# Reshaping an antibody against a viral RF-1 release factor

An arginine juts from a helix of the target, a viral RF-1 peptide chain release factor, and meets both chains of the starting antibody Fv.

Target sequence: MRIVHPPSGAVGESQEERSQLQNKKTAFRRMAESSKFQLWLKRQVANDDLIKAQVEREMWPVNLKTEVQEDGKWVEKTDRELT

Starting Fv: VH: EVQLVESGGGLVQPGGSLRLSCAASGFLFGFFFMNWVRQAPGKGLEWVGEIDVGTPSITTHYAESVKGRFTISRDDSKNSLYLQMNSLKTEDTAVYYCARDAMGIEGNEEFFPPGNPWGQGTTVTVSS VL: DIVMTQTPLSLSVTPGQPASISCKSSQSLQDSDGYNDLNWVLQKPGQSPQRLIYEASNRASGVPDRFSGSGSGTDFTLKISRVEAEDVGVYYCMQEYDAGTFGQGTKLEIK

Computed backbone of the complex, before any changes:
């Protein structure tokens, strides 16, 4: 499982957990704890309150990508494919 | 301050439908896995289901007792979580809570306050 | 499914005395980064649940330091160093490693 945050270029990956749900959680935590994401977030917070609203919008699901590894390649997954 | 407020509970006949809402505030809602949890009268807490984050893939998981009848959705632009309940049974009578996943993000507690807040609950009664 | 087993199911404690609740999971709750996806939740009489402990050992905001969580993998413990009257209620452990599962609950009463 791989979570990508394109605005920061942050990426988290996890394939070692027993379930895809936990792999997604672990990948998400790794992305959010990455230096790229942390730096991006600190740049946003250094601005005024209008930037806080922009940070919230950039974290909406439309701005995050969920990928799984199939045949050695990362493939985006939909709700139908993961249920 | 982190807040979750459930609404939409009521009295419904078996076989009926009901839609619950959960309004979230005080945190980056779109970043959090969200849960529905229920408690039947005089019983313990029971997990109902979870909705994840990310695009284009928002994945849902359900307890076996509700799978195929209940649907979890979210609208991150409105900071809202939903539970659509169809084909309701008397066994679905409970207080329903929304809850945020407890995952903490080290170094980001301002935007990712740790722990899992719970709402006050909304009561669903399925009775003829 | 991950099964969560709590012991004891009922606990009667004299005010000021310690209390300890055990929670065991049928599978490890520890991820590859060392995090344990185990939470402790308290439901006081007539109230909604409230978080006490997340990730096995971290107190949620506003939780008194007399509450402590410990353990990893499959064995977890909640301790209350000195029980107070306001601590009455039902204590649940909850795993979030794979789906969500609650223990049966431990009812704490004052004797």
């Amino acid at each position: 499982m791989r979570i990508v945050h394109p605005p920061s270029g942050a990426v988290g990956e996890s394939q070692e957990e027993r379930s895809q749900l936990q792999n997604k959680k672990t990948a998400f935590r790794r992305m959010a704890e990455s230096s790229k994401f942390q730096l991006w977030l600190k740049r946003q917070v250094a601005n005024d309150d209008l930037i806080k609203a922009q940070v919230e919008r950039e974290m909406w699901p439309v701005n995050l990508k969920t990928e799984v590894q199939e045949d050695g390649k990362w493939v985006e997954k939909t709700d139908r494919e993961l249920t | 301050e982190v807040q979750l407020v459930e609404s939409g509970g009521g009295l419904v006949q078996p076989g009926g439908s009901l839609r619950l809402s959960c309004a979230a505030s005080g945190f980056l809602f779109g970043f959090f896995f969200m849960n529905w949890v229920r408690q039947a009268p005089g019983k313990g807490l029971e997990w109902v289901g979870e909705i994840d984050v990310g695009t284009p893939s928002i994945t849902t998981h359900y307890a076996e007792s509700v799978k195929g009848r209940f649907t979890i959705s979210r609208d991150d632009s409105k900071n809202s979580l939903y539970l659509q309940m169809n084909s309701l049974k008397t066994e679905d009578t409970a207080v329903y809570y929304c809850a945020r996943d407890a995952m903490g993000i080290e170094g980001n507690e301002e935007f990712f306050p740790p722990g899992n807040p719970w709402g006050q609950g909304t009561t669903v009664t399925v009775s003829s | 499914d991950i099964v969560m087993t709590q012991t004891p199911l009922s606990l009667s404690v004299t005010p000021g005395q310690p209390a300890s609740i055990s929670c065991k999971s049928s599978q490890s709750l520890q991820d590859s980064d060392g995090y344990n996806d185990l939470n402790w939740v308290l439901q006081k009489p007539g109230q909604s649940p409230q978080r006490l402990i997340y990730e096995a050992s971290n107190r949620a905001s506003g939780v008194p330091d007399r509450f402590s969580g410990s353990g990893s993998g499959t064995d977890f413990t909640l301790k209350i160093s000195r029980v107070e009257a306001e601590d009455v209620g039902v204590y649940y452990c909850m795993q979030e490693y794979d789906a969500g599962t609650f223990g049966q609950g431990t009812k704490l009463e004052i004797k």

All structures and binding changes here are computed, and none is confirmed by measurement. Numbering runs sequentially along each chain. Antibody residues are marked heavy or light, and unmarked residues are the target's. Each mutant is compared with its template, the best design so far.

## Light Q27E and light S28W

Problem: Would these swaps hurt the antibody's grip?

Solution: No, predicted binding holds steady, and the template stays. Light Glu27 turns a hydrogen bond with Arg18 into a salt bridge. Light position 28 holds Arg18 through its backbone, which tryptophan preserves.

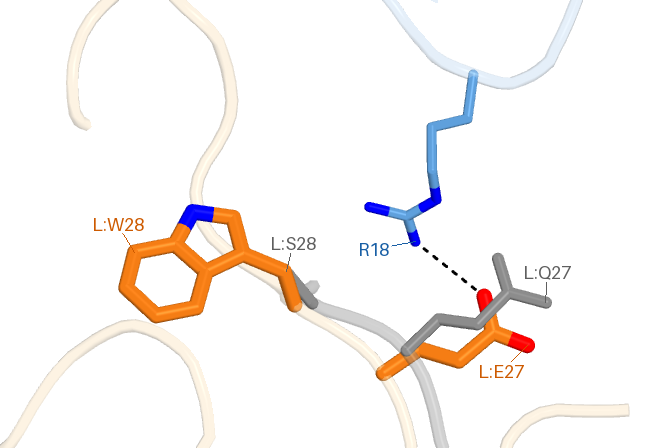
Light S28W and Q27E beside Arg18, with old side chains gray, new ones orange and target residues blue. In every panel, a dashed line is a polar contact in that particular model; some don't hold up in repeat predictions, and the text doesn't count them.

## Heavy P56N and light A99V

Problem: Estimate whether this pair improves, impairs or maintains binding.

Solution: It improves predicted binding and becomes the template. Heavy Pro56 rests against Glu76, whereas asparagine lies along Lys65 and hydrogen-bonds to the backbones of Thr66 and Lys77. Light position 99 only grazes Leu21 either way. The new bonds may help, but neither swap is tested alone.

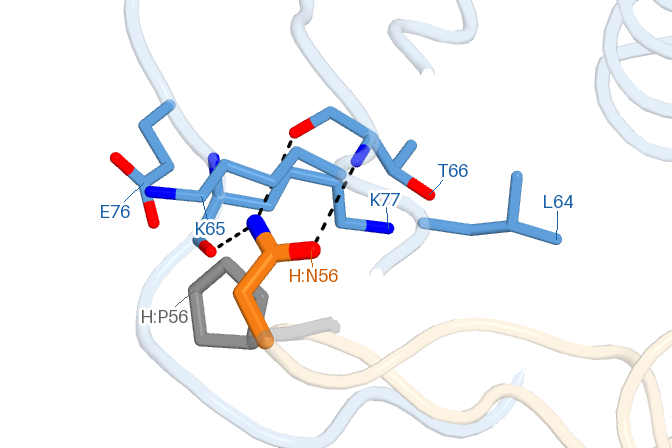
Heavy P56N among Lys65, Thr66, Glu76 and Lys77.

## Heavy S57D and light Q27F

Problem: Does this mutant improve binding?

Solution: No, it is predicted to be roughly neutral and is set aside. Heavy Asp57 adds a salt bridge to Lys77, and light Phe27 leans on Arg18. Light Ser28 loses its backbone bond to Arg18, perhaps offsetting those gains.

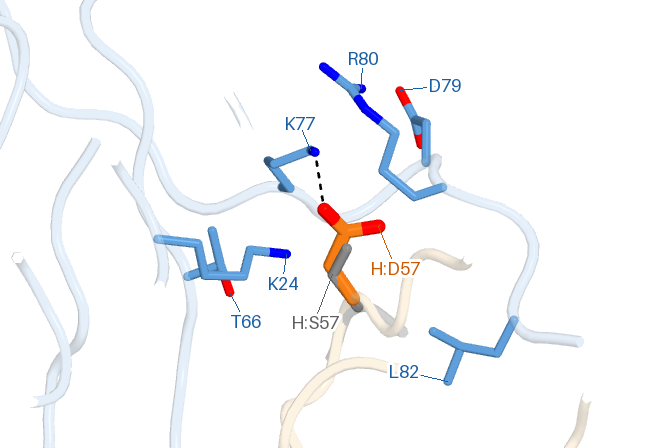
Heavy S57D near Lys24, Thr66 and Lys77.

## Heavy T55F and heavy E110M

Problem: Do these swaps improve binding, or are they a liability?

Solution: Neither; the computed effect is neutral, so the template stands. Heavy Phe55 trades threonine's hydrogen bonds with Leu64 for nonpolar contact. Heavy Met110 settles against Val45, which glutamate only brushes. Added packing may merely balance lost bonds.

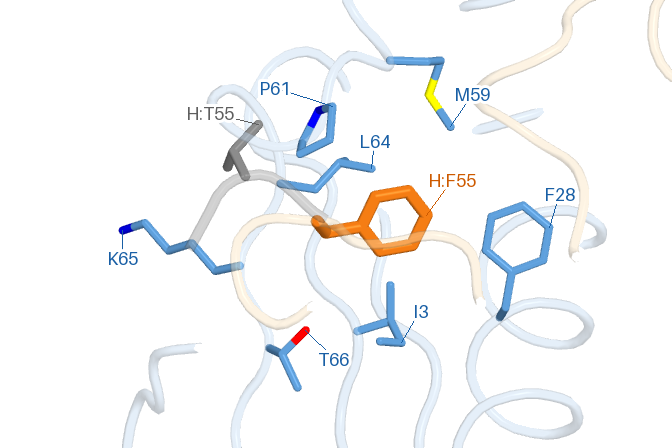
Heavy T55F near Leu64, Lys65 and Thr66.

## Heavy E110D and heavy F111Y

Problem: Would this mutant loosen the antibody's hold?

Solution: No, binding is expected to hold steady, and neither swap is kept. The shorter heavy Asp110 makes no lasting contact. Heavy Tyr111 retains Leu41 and adds Val45, while light Asp37 loses its salt bridge to Arg29.

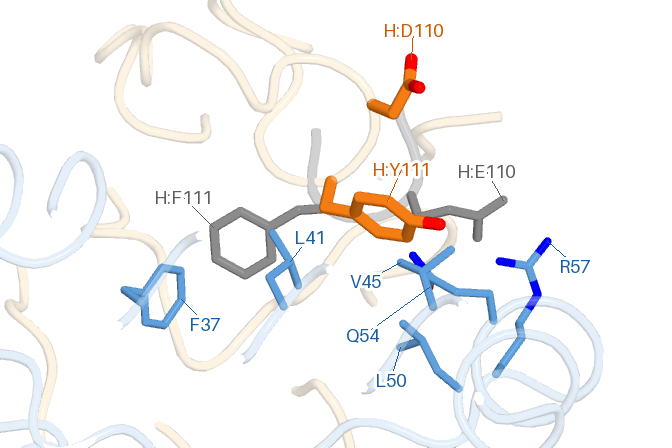
Heavy F111Y and E110D with Phe37, Leu41 and Val45.

## Light Y35F and light E55Q

Problem: Estimate whether binding rises, falls or holds.

Solution: Predicted binding holds, leaving the template unchanged. Light Phe35 still lies against Arg29 but lacks the hydroxyl that bonds to Glu33. Light Gln55 gives up a salt bridge to Arg29, and light Asp33 gains one, possibly compensating.

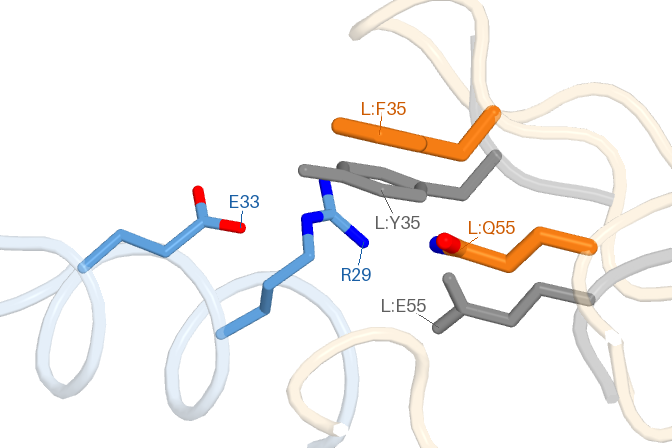
Light Y35F and E55Q beside Arg29 and Glu33.

## Heavy T59N and light D31Q

Problem: Does this pair strengthen binding?

Solution: No, modelled binding worsens, and the pair is dropped. Heavy Asn59 reaches Asp79. Light Gln31 escapes the like charge of Glu17 but exchanges an Arg29 salt bridge for hydrogen bonds to Thr26 and Arg29. That exchange could contribute, as could heavy Thr55 losing its bonds to Leu64.

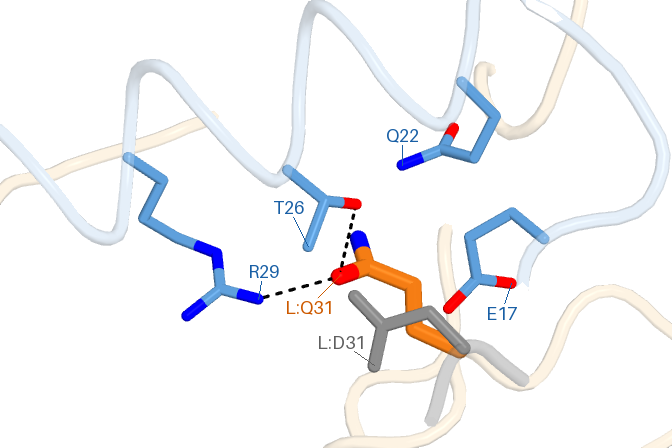
Light D31Q among Glu17, Gln22, Thr26 and Arg29.

## Heavy D101G and light Y35F

Problem: Is this mutant an improvement or a liability?

Solution: Neither; it is predicted to be neutral and is not adopted. Heavy Gly101 forfeits the salt bridge to Lys25, and light Phe35 again loses the Glu33 bond. The contacts do not explain why these losses are tolerated.

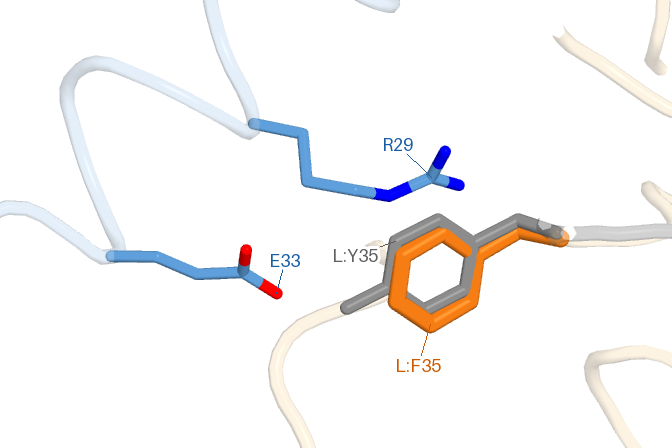
Light Y35F with Arg29 and Glu33.

## Heavy L28W and light D33E

Problem: Would these swaps hurt the grip?

Solution: Yes, they weaken predicted binding and are discarded. Heavy Leu28 touches Trp60, but the bulkier tryptophan meets Val55 and Glu56 instead. Light Glu33 contacts Arg30 without aspartate's salt bridge. The antibody shifts on the target, suggesting that one or both larger side chains fit poorly.

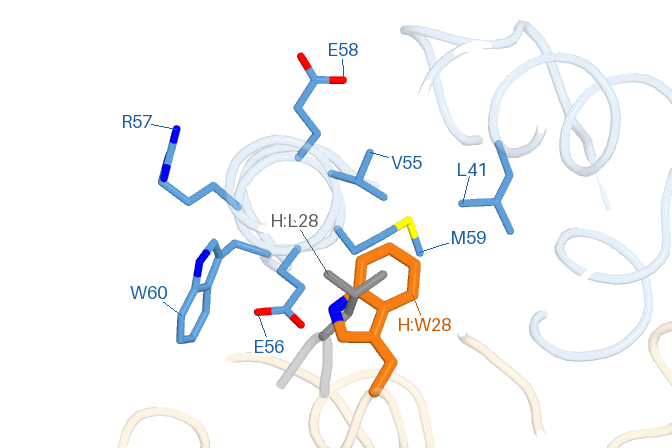
Heavy L28W near Val55, Glu56 and Trp60.

## Heavy G54A and light D37S

Problem: Estimate whether this mutant improves, impairs or maintains binding.

Solution: Computed binding improves, and both swaps join the template. Heavy Ala54 brings a methyl group and contacts Val62, where glycine only skims Leu64. Its loop rearranges its bonds: heavy Thr55 engages Thr66, and heavy Asn56 takes over backbone pairing with Leu64. Light Ser37 surrenders bonds to Gln22 and Arg29. A better-seated loop may outweigh that loss, though the swaps' effects cannot be separated.

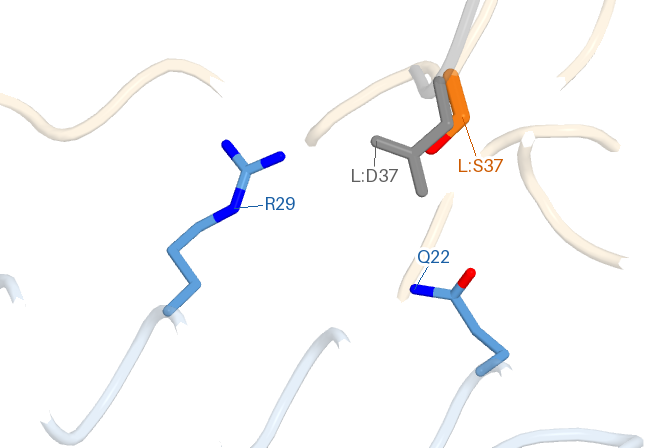
Light D37S beside Gln22 and Arg29.

## Heavy N56V and light Y97E

Problem: Do these swaps improve binding?

Solution: No, predicted binding is far worse, so the template stays. Heavy Val56 keeps the Leu64 backbone pairing but cannot reproduce asparagine's bonds to Thr66 and Glu76. Light Glu97 loses tyrosine's bonds to Glu17 and Arg18 and puts negative charge beside Glu17. Lost bonds and repulsion may both drive the accompanying shift in the antibody's position.

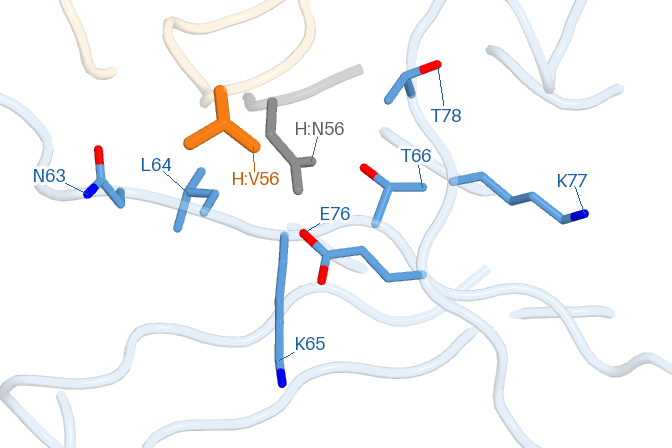
Heavy N56V among Leu64, Thr66 and Glu76.

## Heavy V53Y and heavy I58H

Problem: Does this pair help binding, or is it a liability?

Solution: It is a predicted liability and is left behind. Heavy Val53 nestles against Phe28 and Leu64; tyrosine keeps Phe28 but trades Leu64 for Lys24. Heavy His58 picks up Asp79. The antibody repositions, perhaps to accommodate the added rings.

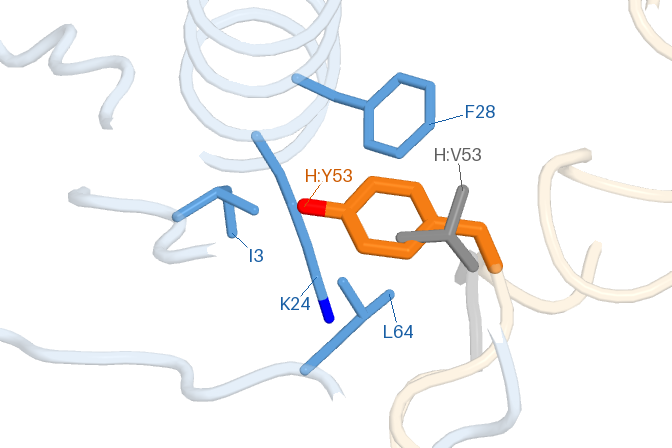
Heavy V53Y near Lys24, Phe28 and Leu64.

## Heavy F33Y and light D33Y

Problem: Would this mutant weaken the antibody's hold?

Solution: Yes, modelled binding falls, and the template stands. Heavy Phe33 spans Lys24, Lys25 and Phe28, while tyrosine keeps only Lys25. Light Tyr33 replaces the Arg30 salt bridge with packing and a hydrogen bond. An awkward hydroxyl, the lost charge pair or both could be responsible.

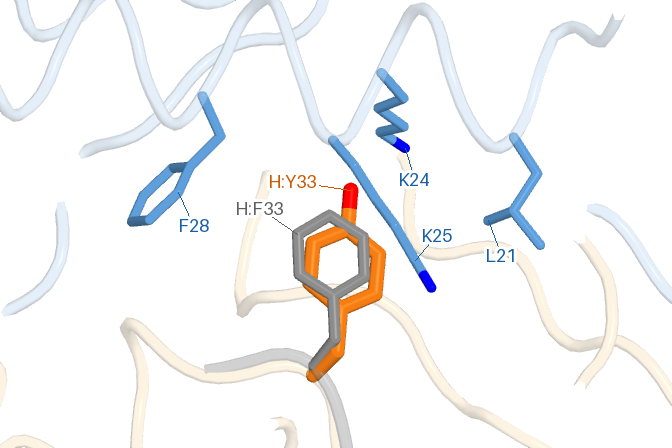
Heavy F33Y among Leu21, Lys24, Lys25 and Phe28.

## Light E55D and light Y97R

Problem: Estimate whether these swaps raise, lower or maintain binding.

Solution: They are expected to maintain it and are not carried forward. Light Asp55 preserves the Arg29 salt bridge. Light Arg97 loses tyrosine's Arg18 contacts but pairs with the oppositely charged Glu17 and bonds to Thr26, apparently an even trade.

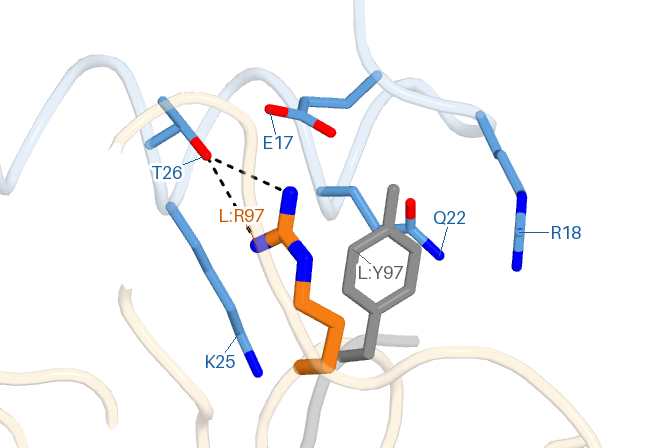
Light Y97R near Glu17, Arg18, Gln22 and Thr26.

## Heavy F32H and heavy F111L

Problem: Does this mutant improve binding?

Solution: Yes, predicted binding improves, making it the template. Heavy Leu111 keeps Leu41 and exchanges Val45 and Trp60 for Phe37. Heavy position 32 has no stable target contact before or after. Leucine may suit this nonpolar patch, but the contacts do not settle which swap helps.

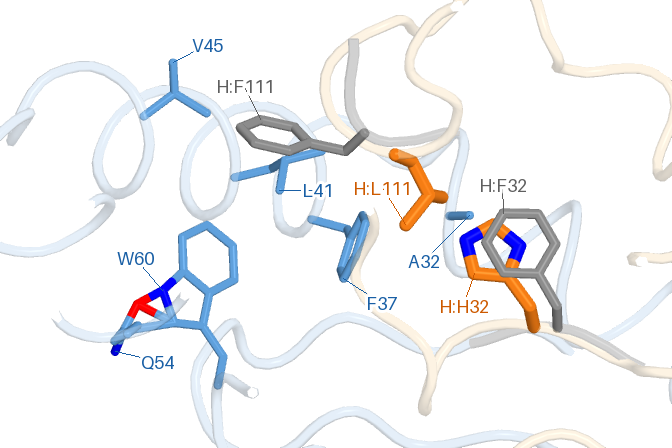
Heavy F111L and F32H with Phe37, Leu41, Val45 and Trp60.

## Heavy S57R and light Y97F

Problem: Are these swaps an asset or a liability?

Solution: Neither; computed binding is about the same, and the template stays. Heavy Arg57 keeps Lys77 but loses serine's contacts with Lys24 and Thr78. Light Phe97 gives up the Glu17 bond yet still lies against Arg18 and Gln22, suggesting that the hydroxyl is dispensable.

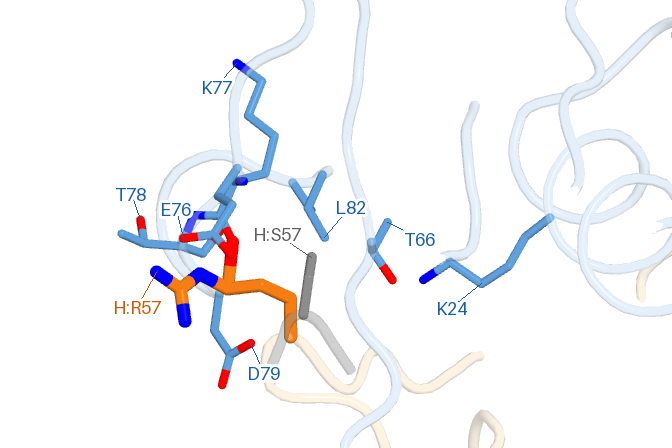
Heavy S57R near Lys24, Lys77 and Thr78.

## What does this target want?

The best design carries heavy F32H, G54A, P56N and F111L with light D37S and A99V. Its predicted binding is far better than the starting antibody's, with moderate confidence in the modelled interface.

Final Fv: VH: EVQLVESGGGLVQPGGSLRLSCAASGFLFGFHFMNWVRQAPGKGLEWVGEIDVATNSITTHYAESVKGRFTISRDDSKNSLYLQMNSLKTEDTAVYYCARDAMGIEGNEELFPPGNPWGQGTTVTVSS VL: DIVMTQTPLSLSVTPGQPASISCKSSQSLQDSDGYNSLNWVLQKPGQSPQRLIYEASNRASGVPDRFSGSGSGTDFTLKISRVEAEDVGVYYCMQEYDVGTFGQGTKLEIK

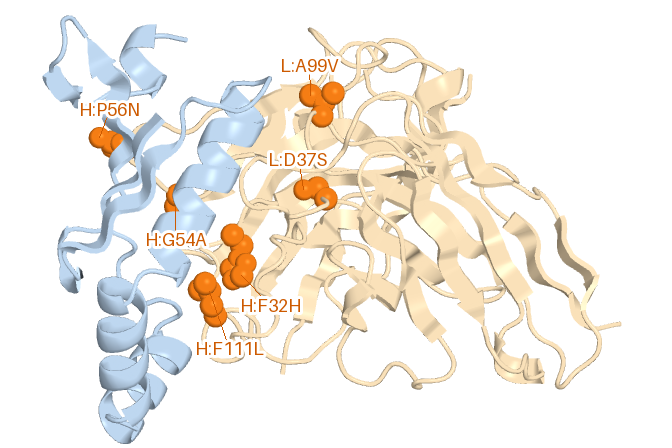
The final complex, with the target pale blue, the antibody pale orange and changed side chains as orange spheres.

The predictions favor compact residues at heavy 53 and 54, against Phe28, Val62 and Leu64, followed by hydrogen-bonding residues along the target's strands, notably heavy Asn56. They also favor nonpolar contacts from heavy Leu28 to Trp60, heavy Phe31 and Phe33 to Phe28, and heavy Leu111 to Phe37 and Leu41.

The basic helix is met by acids: heavy Glu50 and Asp52 at Lys25 and Lys24, and light Asp31 and Asp33 at Arg29 and Arg30. Some other salt bridges appear expendable, and light 97 tolerates an aromatic ring or arginine.

The predictions discourage bulky rings at heavy 28 and 53, tyrosine at heavy 33, valine at heavy 56, replacing light Asp31 or Asp33, and an acid at light 97. Because every mutant carries two swaps, each single-position preference remains an inference.